An arginine, set in a helix between a proline and a second arginine, marks this site on an octanoyltransferase from Chloroflexota. Beside it lie an exposed strand and several loops rich in glycine and positive charge. Every structure and outcome described here comes from computation, and none has been measured.

Target: MLENNVIFQGDAQWLGEDIDYIAAWDFQQELHAKRSKQLIKDTLIFLTHSPIYTTGRRVNHDHILAELGAPLIETDRGGLITYHGPGQLTGYPIIDLKRLNLGPRRYVYVLETTLINTLIDYGIEAFRHEKLTGVWTTKGKIAAIGIKIANGITTHGFALNITTSLDAYAPIIACGIENGRTTSMNEFNATPSIIDVAHNFALKLGEELAIEWTWS

Starting 71-residue minibinder: MKEVKIKIGELIATIWKEGKSYFIQVRSEDGLDDLAIDESEDVFEVVKSIEDLDPNAPAEILKLAREAGIA

Co-folded model of the target and the binder:
């Protein structure tokens, strides 16, 4: 939490389902540029992607175990290989961390905390792994986080498996542990609407960062 | 591409330059975890990002980056 008496205003937006990854990445860069010029407030965008595999920078392909059933794109975020597709809530906060006096580690911690608190509302106990970034459950990794910070402003963010097809993870090592498991809210018998989860996440992130979101 | 690394516990912080921008990336020593990539044209902003890991790390990595001709 920042200063007790200051609540900042931000904008939140649901972009839709089956969004092309490159189109959403271009949109993030547009928002980043505008935020850098202080032309917009801190902004959250939420979506699902058409099926795609992405890697962060400086990642070799040793984590690809078999032929991928969707395109593979190298991106400029932190993190290794992951999957995006239907049933997975993807959130991209475009936030000025300098204004919040947050470093990357604390910001990732805030994202993890927010995801954990969101999952509690659906009856799912989740936790941080001692050494691995992301959000975990007794059934495996349920959410992945990978970010980039440029001139103090974030891009990329998190992916939370709600009804995600877990077979999509079979050809990759996405959880940082060889033979580790990936899971979804559906494996806990929780299948809330993606938009409901996005609204809940935004509310909880706002509580952590002292930001009130206006949805458009 | 020229780069400099320091070890902070079980993490490796790497700094490098591309064009006008400095980059820092923190990765677990075994390469299985990756915290974030930070980029800025101001090298002091980039090295400050690892202060939370070790308060002496920014000065250490900056010194080595200067000795290597990166900064």
């Amino acid at each position: 939490m920042l200063e007790n008496n200051v609540i900042f205003q931000g904008d939140a937006q649901w972009l839709g389902e089956d969004i092309d990854y490159i189109a959403a990445w271009d949109f993030q860069q547009e928002l980043h540029a505008k935020r850098s010029k202080q032309l917009i407030k801190d902004t959250l965008i939420f979506l699902t992607h058409s099926p795609i595999y992405t890697t962060g920078r400086r990642v070799n392909h040793d984590h690809i175990l078999a032929e991928l059933g969707a395109p593979l794109i190298e991106t400029d975020r932190g993190g290794l290989i992951t999957y995006h597709g239907p049933g997975q809530l993807t959130g991209y906060p475009i936030i000025d961390l300098k204004r919040l006096n947050l470093g990357p580690r604390r910001y990732v911690y805030v994202l993890e905390t927010t995801l954990i608190n969101t999952l509690i509302d659906y009856g799912i106990e989740a936790f941080r792994h001692e050494k691995l970034t992301g959000v975990w459950t007794t059934k495996g990794k349920i959410a992945a986080i990978g970010i980039k910070i440029a001139n103090g402003i974030t891009t990329h963010g998190f992916a939370l498996n709600i009804t995600t097809s877990l077979d999509a993870y079979a050809p990759i090592i996405a959880c940082g542990i060889e033979n580790g498991r990936t899971t979804s809210m559906n494996e806990f018998n929780a299948t809330p609407s993606i938009i409901d989860v996005a609204h809940n996440f935004a509310l909880k992130l706002g509580e952590e960062l002292a930001i009130e979101w206006t949805w458009s | 591409m020229k780069e400099v690394k320091i070890k902070i516990g079980e993490l490796i912080a790497t700094i490098w330059k591309e064009g006008k921008s400095y980059f820092i990336q923190v990765r677990s020593e075994d390469g299985l975890d990756d915290l974030a990539i930070d980029e800025s044209e101001d090298v002091f902003e980039v090295v400050k990002s690892i202060e939370d890991l070790d308060p002496n790390a920014p000065a250490e990595i900056l010194k080595l980056a200067r000795e290597a001709g990166i900064a």

Residues mentioned with numbers up to 53 are the binder's, and those from 57 upward are the target's. The binder's fourth strand pairs with the target's strand at Ile149, while its first helix lies against Pro104 and Arg105. Each trial mutates the best design so far, called the incumbent.

## Position 10

What does reversing a loop charge with E10R do? It comes out ahead in the prediction and is kept. Glu10 forms a salt bridge with the target's Lys131, whereas Arg10 lies against that lysine and hydrogen-bonds to its backbone. Arginine's long reach probably lets it trade charge pairing for a backbone contact.

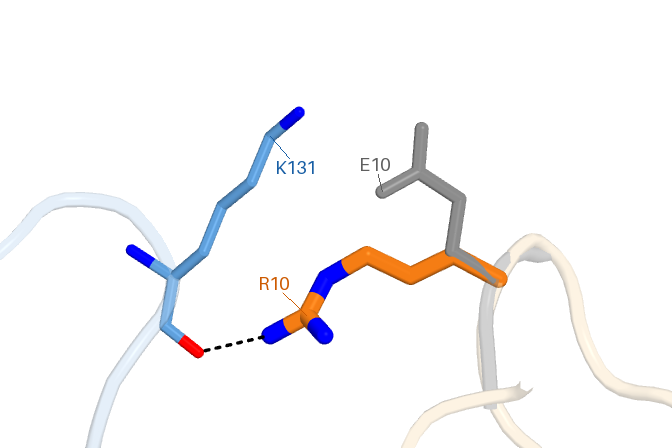
E10R beside Lys131, with the old side chain gray, the new one orange and the target's residues blue. Throughout, dashed lines are the polar contacts of just the one model drawn; the description keeps to bonds found in a majority of the models.

## Positions 38 and 52

How do D38Y and D52E fare together? The prediction puts the pair ahead, and both are carried forward. On the fourth strand, Tyr38 keeps the aspartate's contact with the target's Ile149 and adds a hydrogen bond to the Gly152 backbone. In the helix, Asp52 rests on Arg105, but the longer Glu52 also reaches Gly103 and Pro104 and hydrogen-bonds to the backbone of Arg105 and Arg106. Either mutation could be responsible.

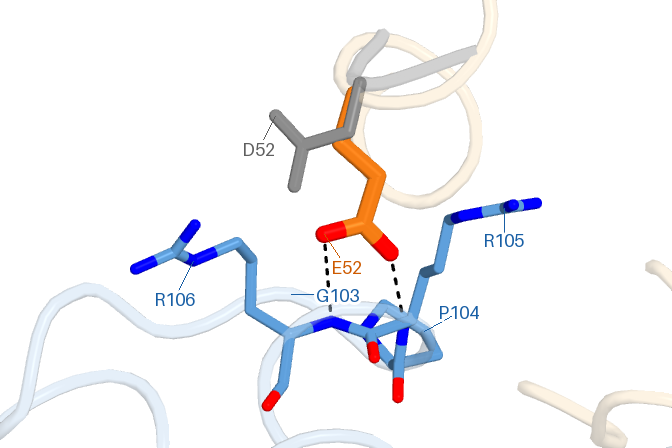
D52E with the target's Gly103, Pro104, Arg105 and Arg106.

## Position 34

Can the loop mutation D34T improve on the incumbent? No, it comes out behind in the prediction. Thr34 keeps the hydrogen bond to the target's Gly79 backbone but no longer nestles against Gly78 and Gly79. The binder's Arg10 and Arg27 also lose backbone bonds to the target, suggesting that the branched side chain unsettles the fit.

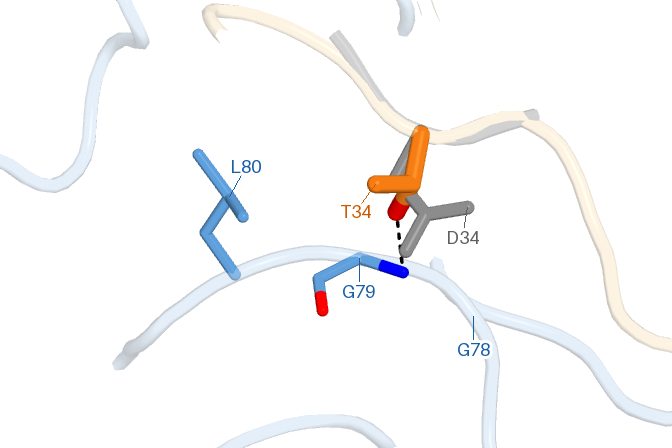
D34T with the target's Gly78, Gly79 and Leu80.

## Positions 18 and 33

What follows from combining E18P and D33N? The design falls behind in the prediction. Pro18 gives up glutamate's salt bridge with the target's Arg57, and proline generally suits strands poorly. In the loop, Asn33 retains the aspartate's hydrogen bonds to Thr133 and adds one to the Lys131 backbone, while Arg10 loses its own bond there. The two effects cannot be separated.

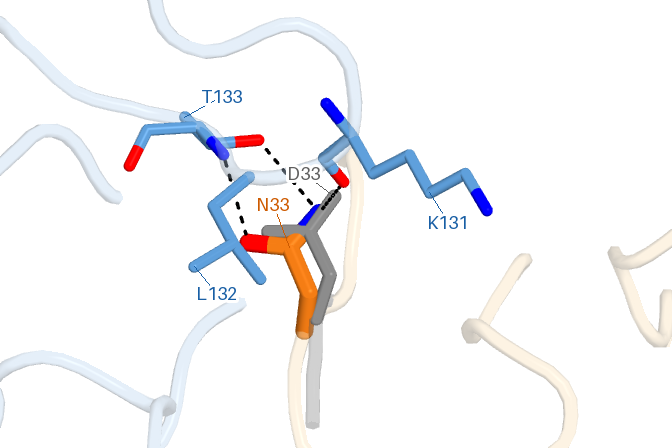
D33N with the target's Lys131, Leu132 and Thr133.

## Position 28

Does S28Y, on the third strand, help? It comes out behind the incumbent in the prediction. Ser28 has no lasting contact, whereas Tyr28 leans on the target's Lys131 and Leu132. However, the backbone bonds from Arg10 to Lys131 and from Gln25 to Arg57 disappear, so the ring may displace more than it contributes.

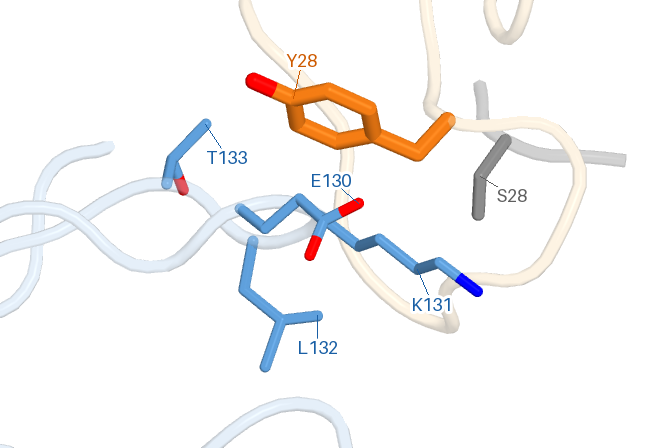
S28Y near the target's Lys131 and Leu132.

## Positions 33 and 45

Where do D33Q and E45M leave the design? It comes out about level in the prediction, so the incumbent stays. Gln33 touches the target's Lys131 and Leu132 but lacks the aspartate's hydrogen bonds to Thr133. In the helix, Met45 stays against Asn151 without glutamate's salt bridge to Lys98. The contacts do not explain why these losses are tolerated.

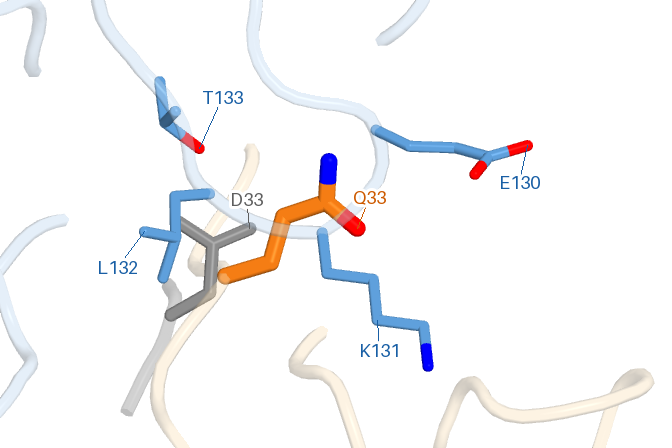
D33Q with the target's Lys131, Leu132 and Thr133.

## Threonine at position 52

What does E52T do in the helix? The prediction places it far behind. Thr52 only grazes the target's Arg105, and glutamate's bonds to the backbone of Arg105 and Arg106 are gone. Backbone NH groups at the start of a helix welcome a carboxylate, and short, neutral threonine is probably a poor substitute.

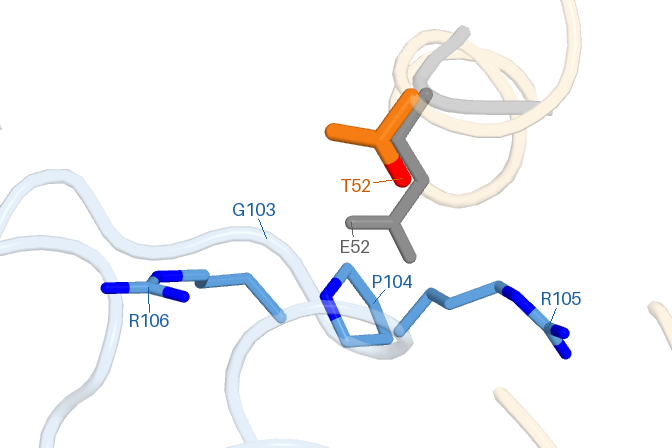
E52T with the target's Gly103, Pro104, Arg105 and Arg106.

## Leucine at position 52

And how does E52L compare with the incumbent? It comes out far behind in the prediction. Leu52 holds no stable contact with the target, losing all that glutamate does from Gly103 to Arg106. Leucine suits a helix but cannot accept side-chain hydrogen bonds, which points to the missing polar contacts as the cause.

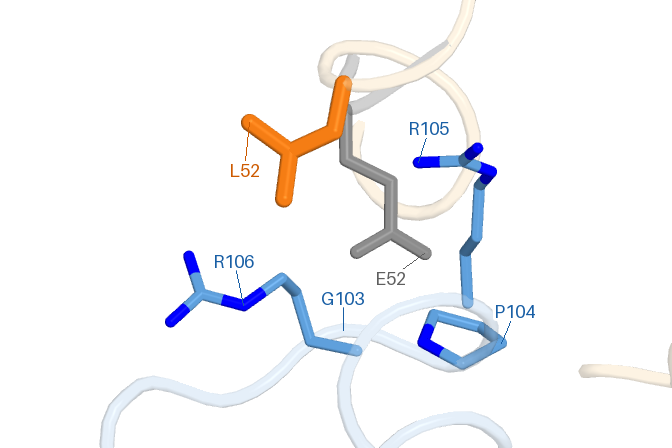
E52L with the target's Gly103, Pro104, Arg105 and Arg106.

## Position 35

Does L35I, on the fourth strand, make a difference? The prediction is essentially unchanged, and leucine stays. Both side chains rest against the target's Arg105, whose hydrocarbon stem seems to accept either shape.

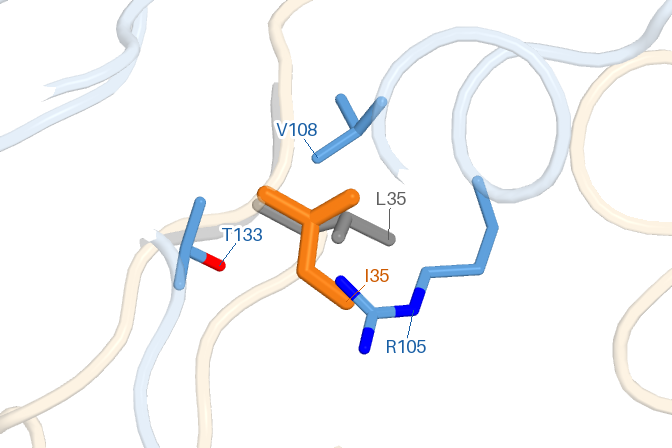
L35I with the target's Arg105, Val108 and Thr133.

## Position 36

What comes of A36F, one step along the strand? This design comes out ahead in the prediction and becomes the incumbent. Ala36 touches only the target's Ile147, while Phe36 spans Ile147 and Pro104. Tyr38 now meets Pro104 too, as Glu52 lets go of it. The ring likely fills nonpolar space between the target's strand and helix.

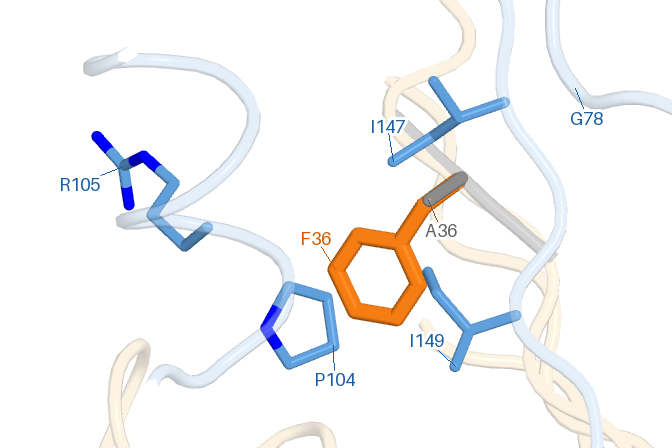
A36F with nearby target residues, including Pro104, Ile147 and Ile149.

## Positions 34 and 36

How does the incumbent respond to D34E with F36G? It slips behind in the prediction. Glu34 preserves the aspartate's contacts with the target's Gly78 and Gly79, but Gly36 loses Pro104 and merely brushes Gly78 and Ile147. Removing the ring is the likelier cause, although neither mutation is tested alone.

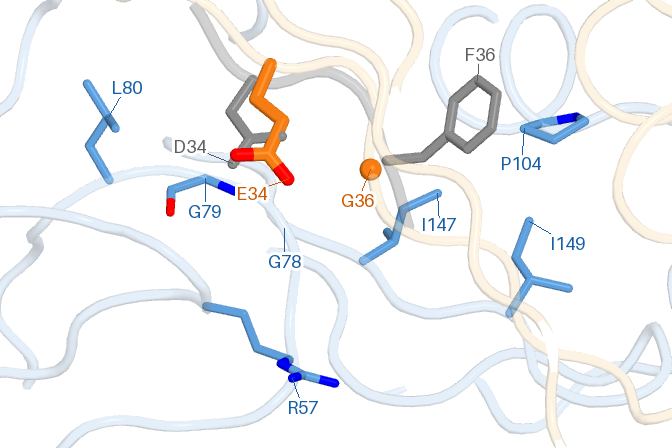
D34E and F36G with target residues including Gly78, Gly79, Pro104 and Ile147.

## Positions 3 and 49

What happens with E3W and S49V? Together they land far behind in the prediction. Trp3, in a loop, forfeits glutamate's salt bridge with the target's Arg58 and finds no lasting replacement. Val49 touches Pro104 as serine does, while Ser40 loses its hydrogen bond to Asn151. The lost charge pair or a branched valine in the helix could each contribute.

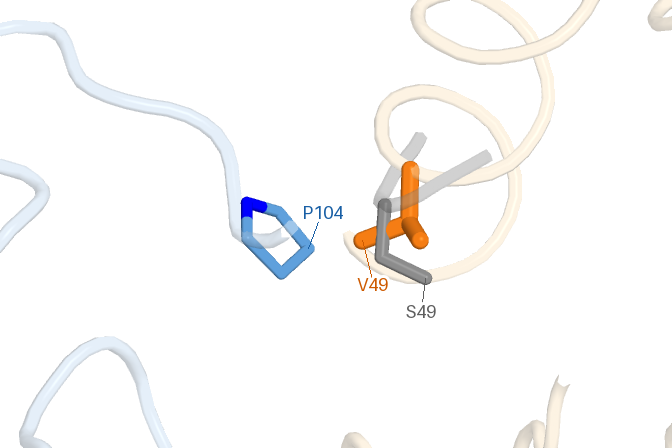
S49V beside the target's Pro104.

## Position 18

Does E18G alter the picture? It roughly ties with the incumbent in the prediction and is not kept. The salt bridge to the target's Arg57 vanishes, and the binder's Trp16 gains contact with that arginine. The bridge therefore seems dispensable, hinting that the earlier setback with E18P and D33N arises from proline itself or from Asn33.

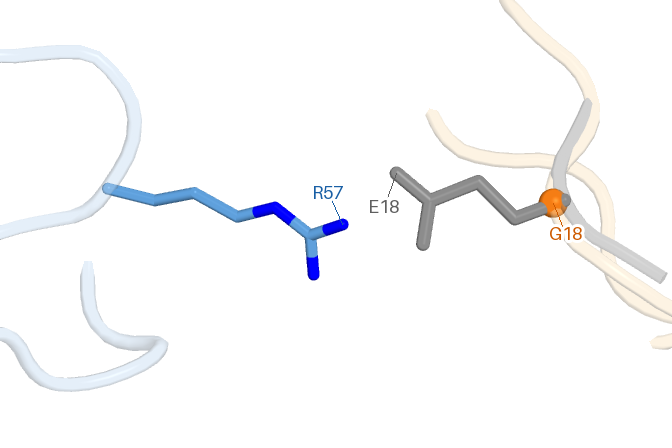
E18G beside the target's Arg57.

## Position 39

What is the effect of neutralizing a strand residue with E39Q? The design comes out about even in the prediction, and glutamate remains. Gln39 replaces the salt bridge to the target's Lys148 with a hydrogen bond. Contact with Ala150 and backbone pairing with Ile149 and Asn151 persist, so the charge appears optional.

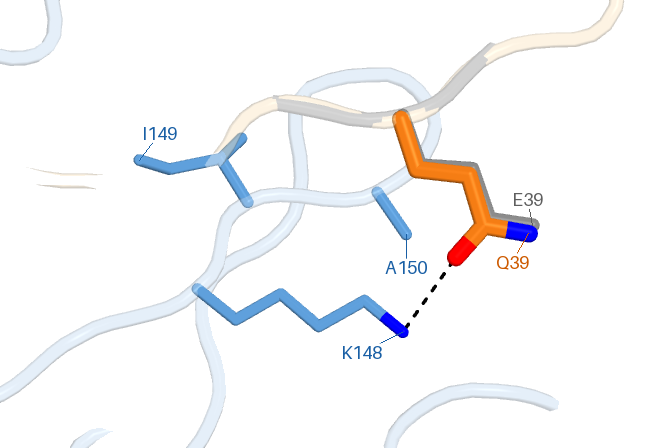
E39Q with the target's Lys148, Ile149 and Ala150.

## Isoleucine at position 52

How does E52I fare with Phe36 in place? It trails the incumbent in the prediction. Ile52 lies against the target's Arg105 and Arg106 but cannot make glutamate's hydrogen bonds to their backbone. Nonpolar contact apparently does not compensate.

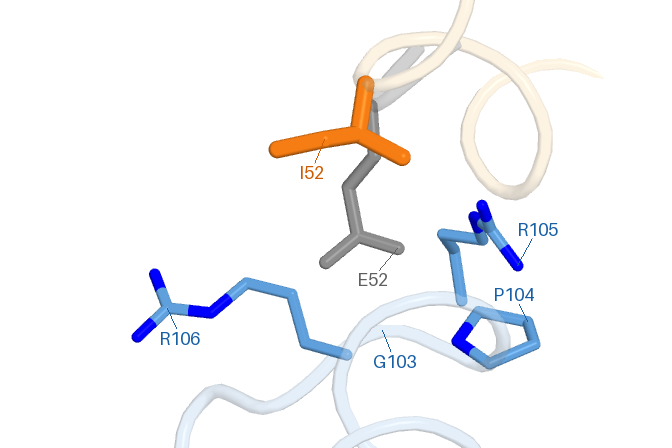
E52I with the target's Gly103, Pro104, Arg105 and Arg106.

## Tryptophan at position 52

What about the bulkier E52W? The prediction has it behind. Trp52 touches only the target's Arg105, the backbone bonds are absent, and the neighboring Leu53 loses contact with that arginine. Added size seems no replacement for a well-placed carboxylate.

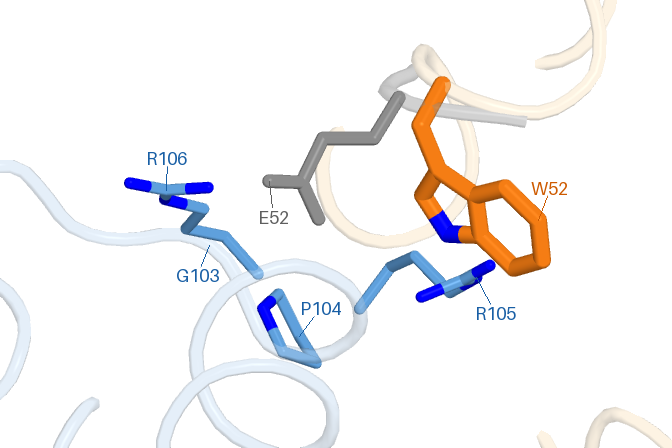
E52W with the target's Gly103, Pro104, Arg105 and Arg106.

## The resulting design

The best design carries E10R, A36F, D38Y and D52E. It comes out far ahead of the start in the prediction, with a confidently modelled interface.

Final sequence: MKEVKIKIGRLIATIWKEGKSYFIQVRSEDGLDDLFIYESEDVFEVVKSIEELDPNAPAEILKLAREAGIA

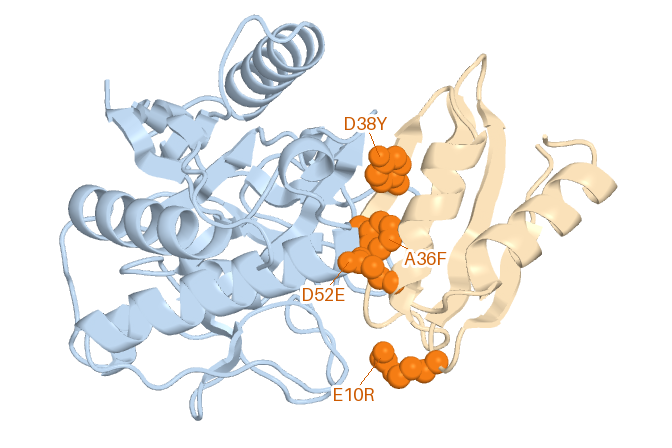
The whole final complex, with the target pale blue, the binder pale orange and the side chains that differ from the start as orange spheres.

## What the target wants

The predictions favor a binder strand that pairs through Ile37 and Glu39 with the target's backbone at Ile149 and Asn151. Along it, they favor an aromatic ring at 36 to cover Pro104 and Ile147. Tyrosine fits at 38, though its contribution is never isolated. Position 52 is best served by glutamate, which reaches the backbone of Arg105 and Arg106, and position 10 by arginine, which reaches that of Lys131.

Salt bridges vary in value: those from binder positions 18 and 39 appear optional, and position 35 takes leucine or isoleucine. The predictions argue against threonine or nonpolar residues at 52, threonine at 34 and tyrosine at 28. They also disfavor the pairings of E3W with S49V, E18P with D33N, and D34E with F36G.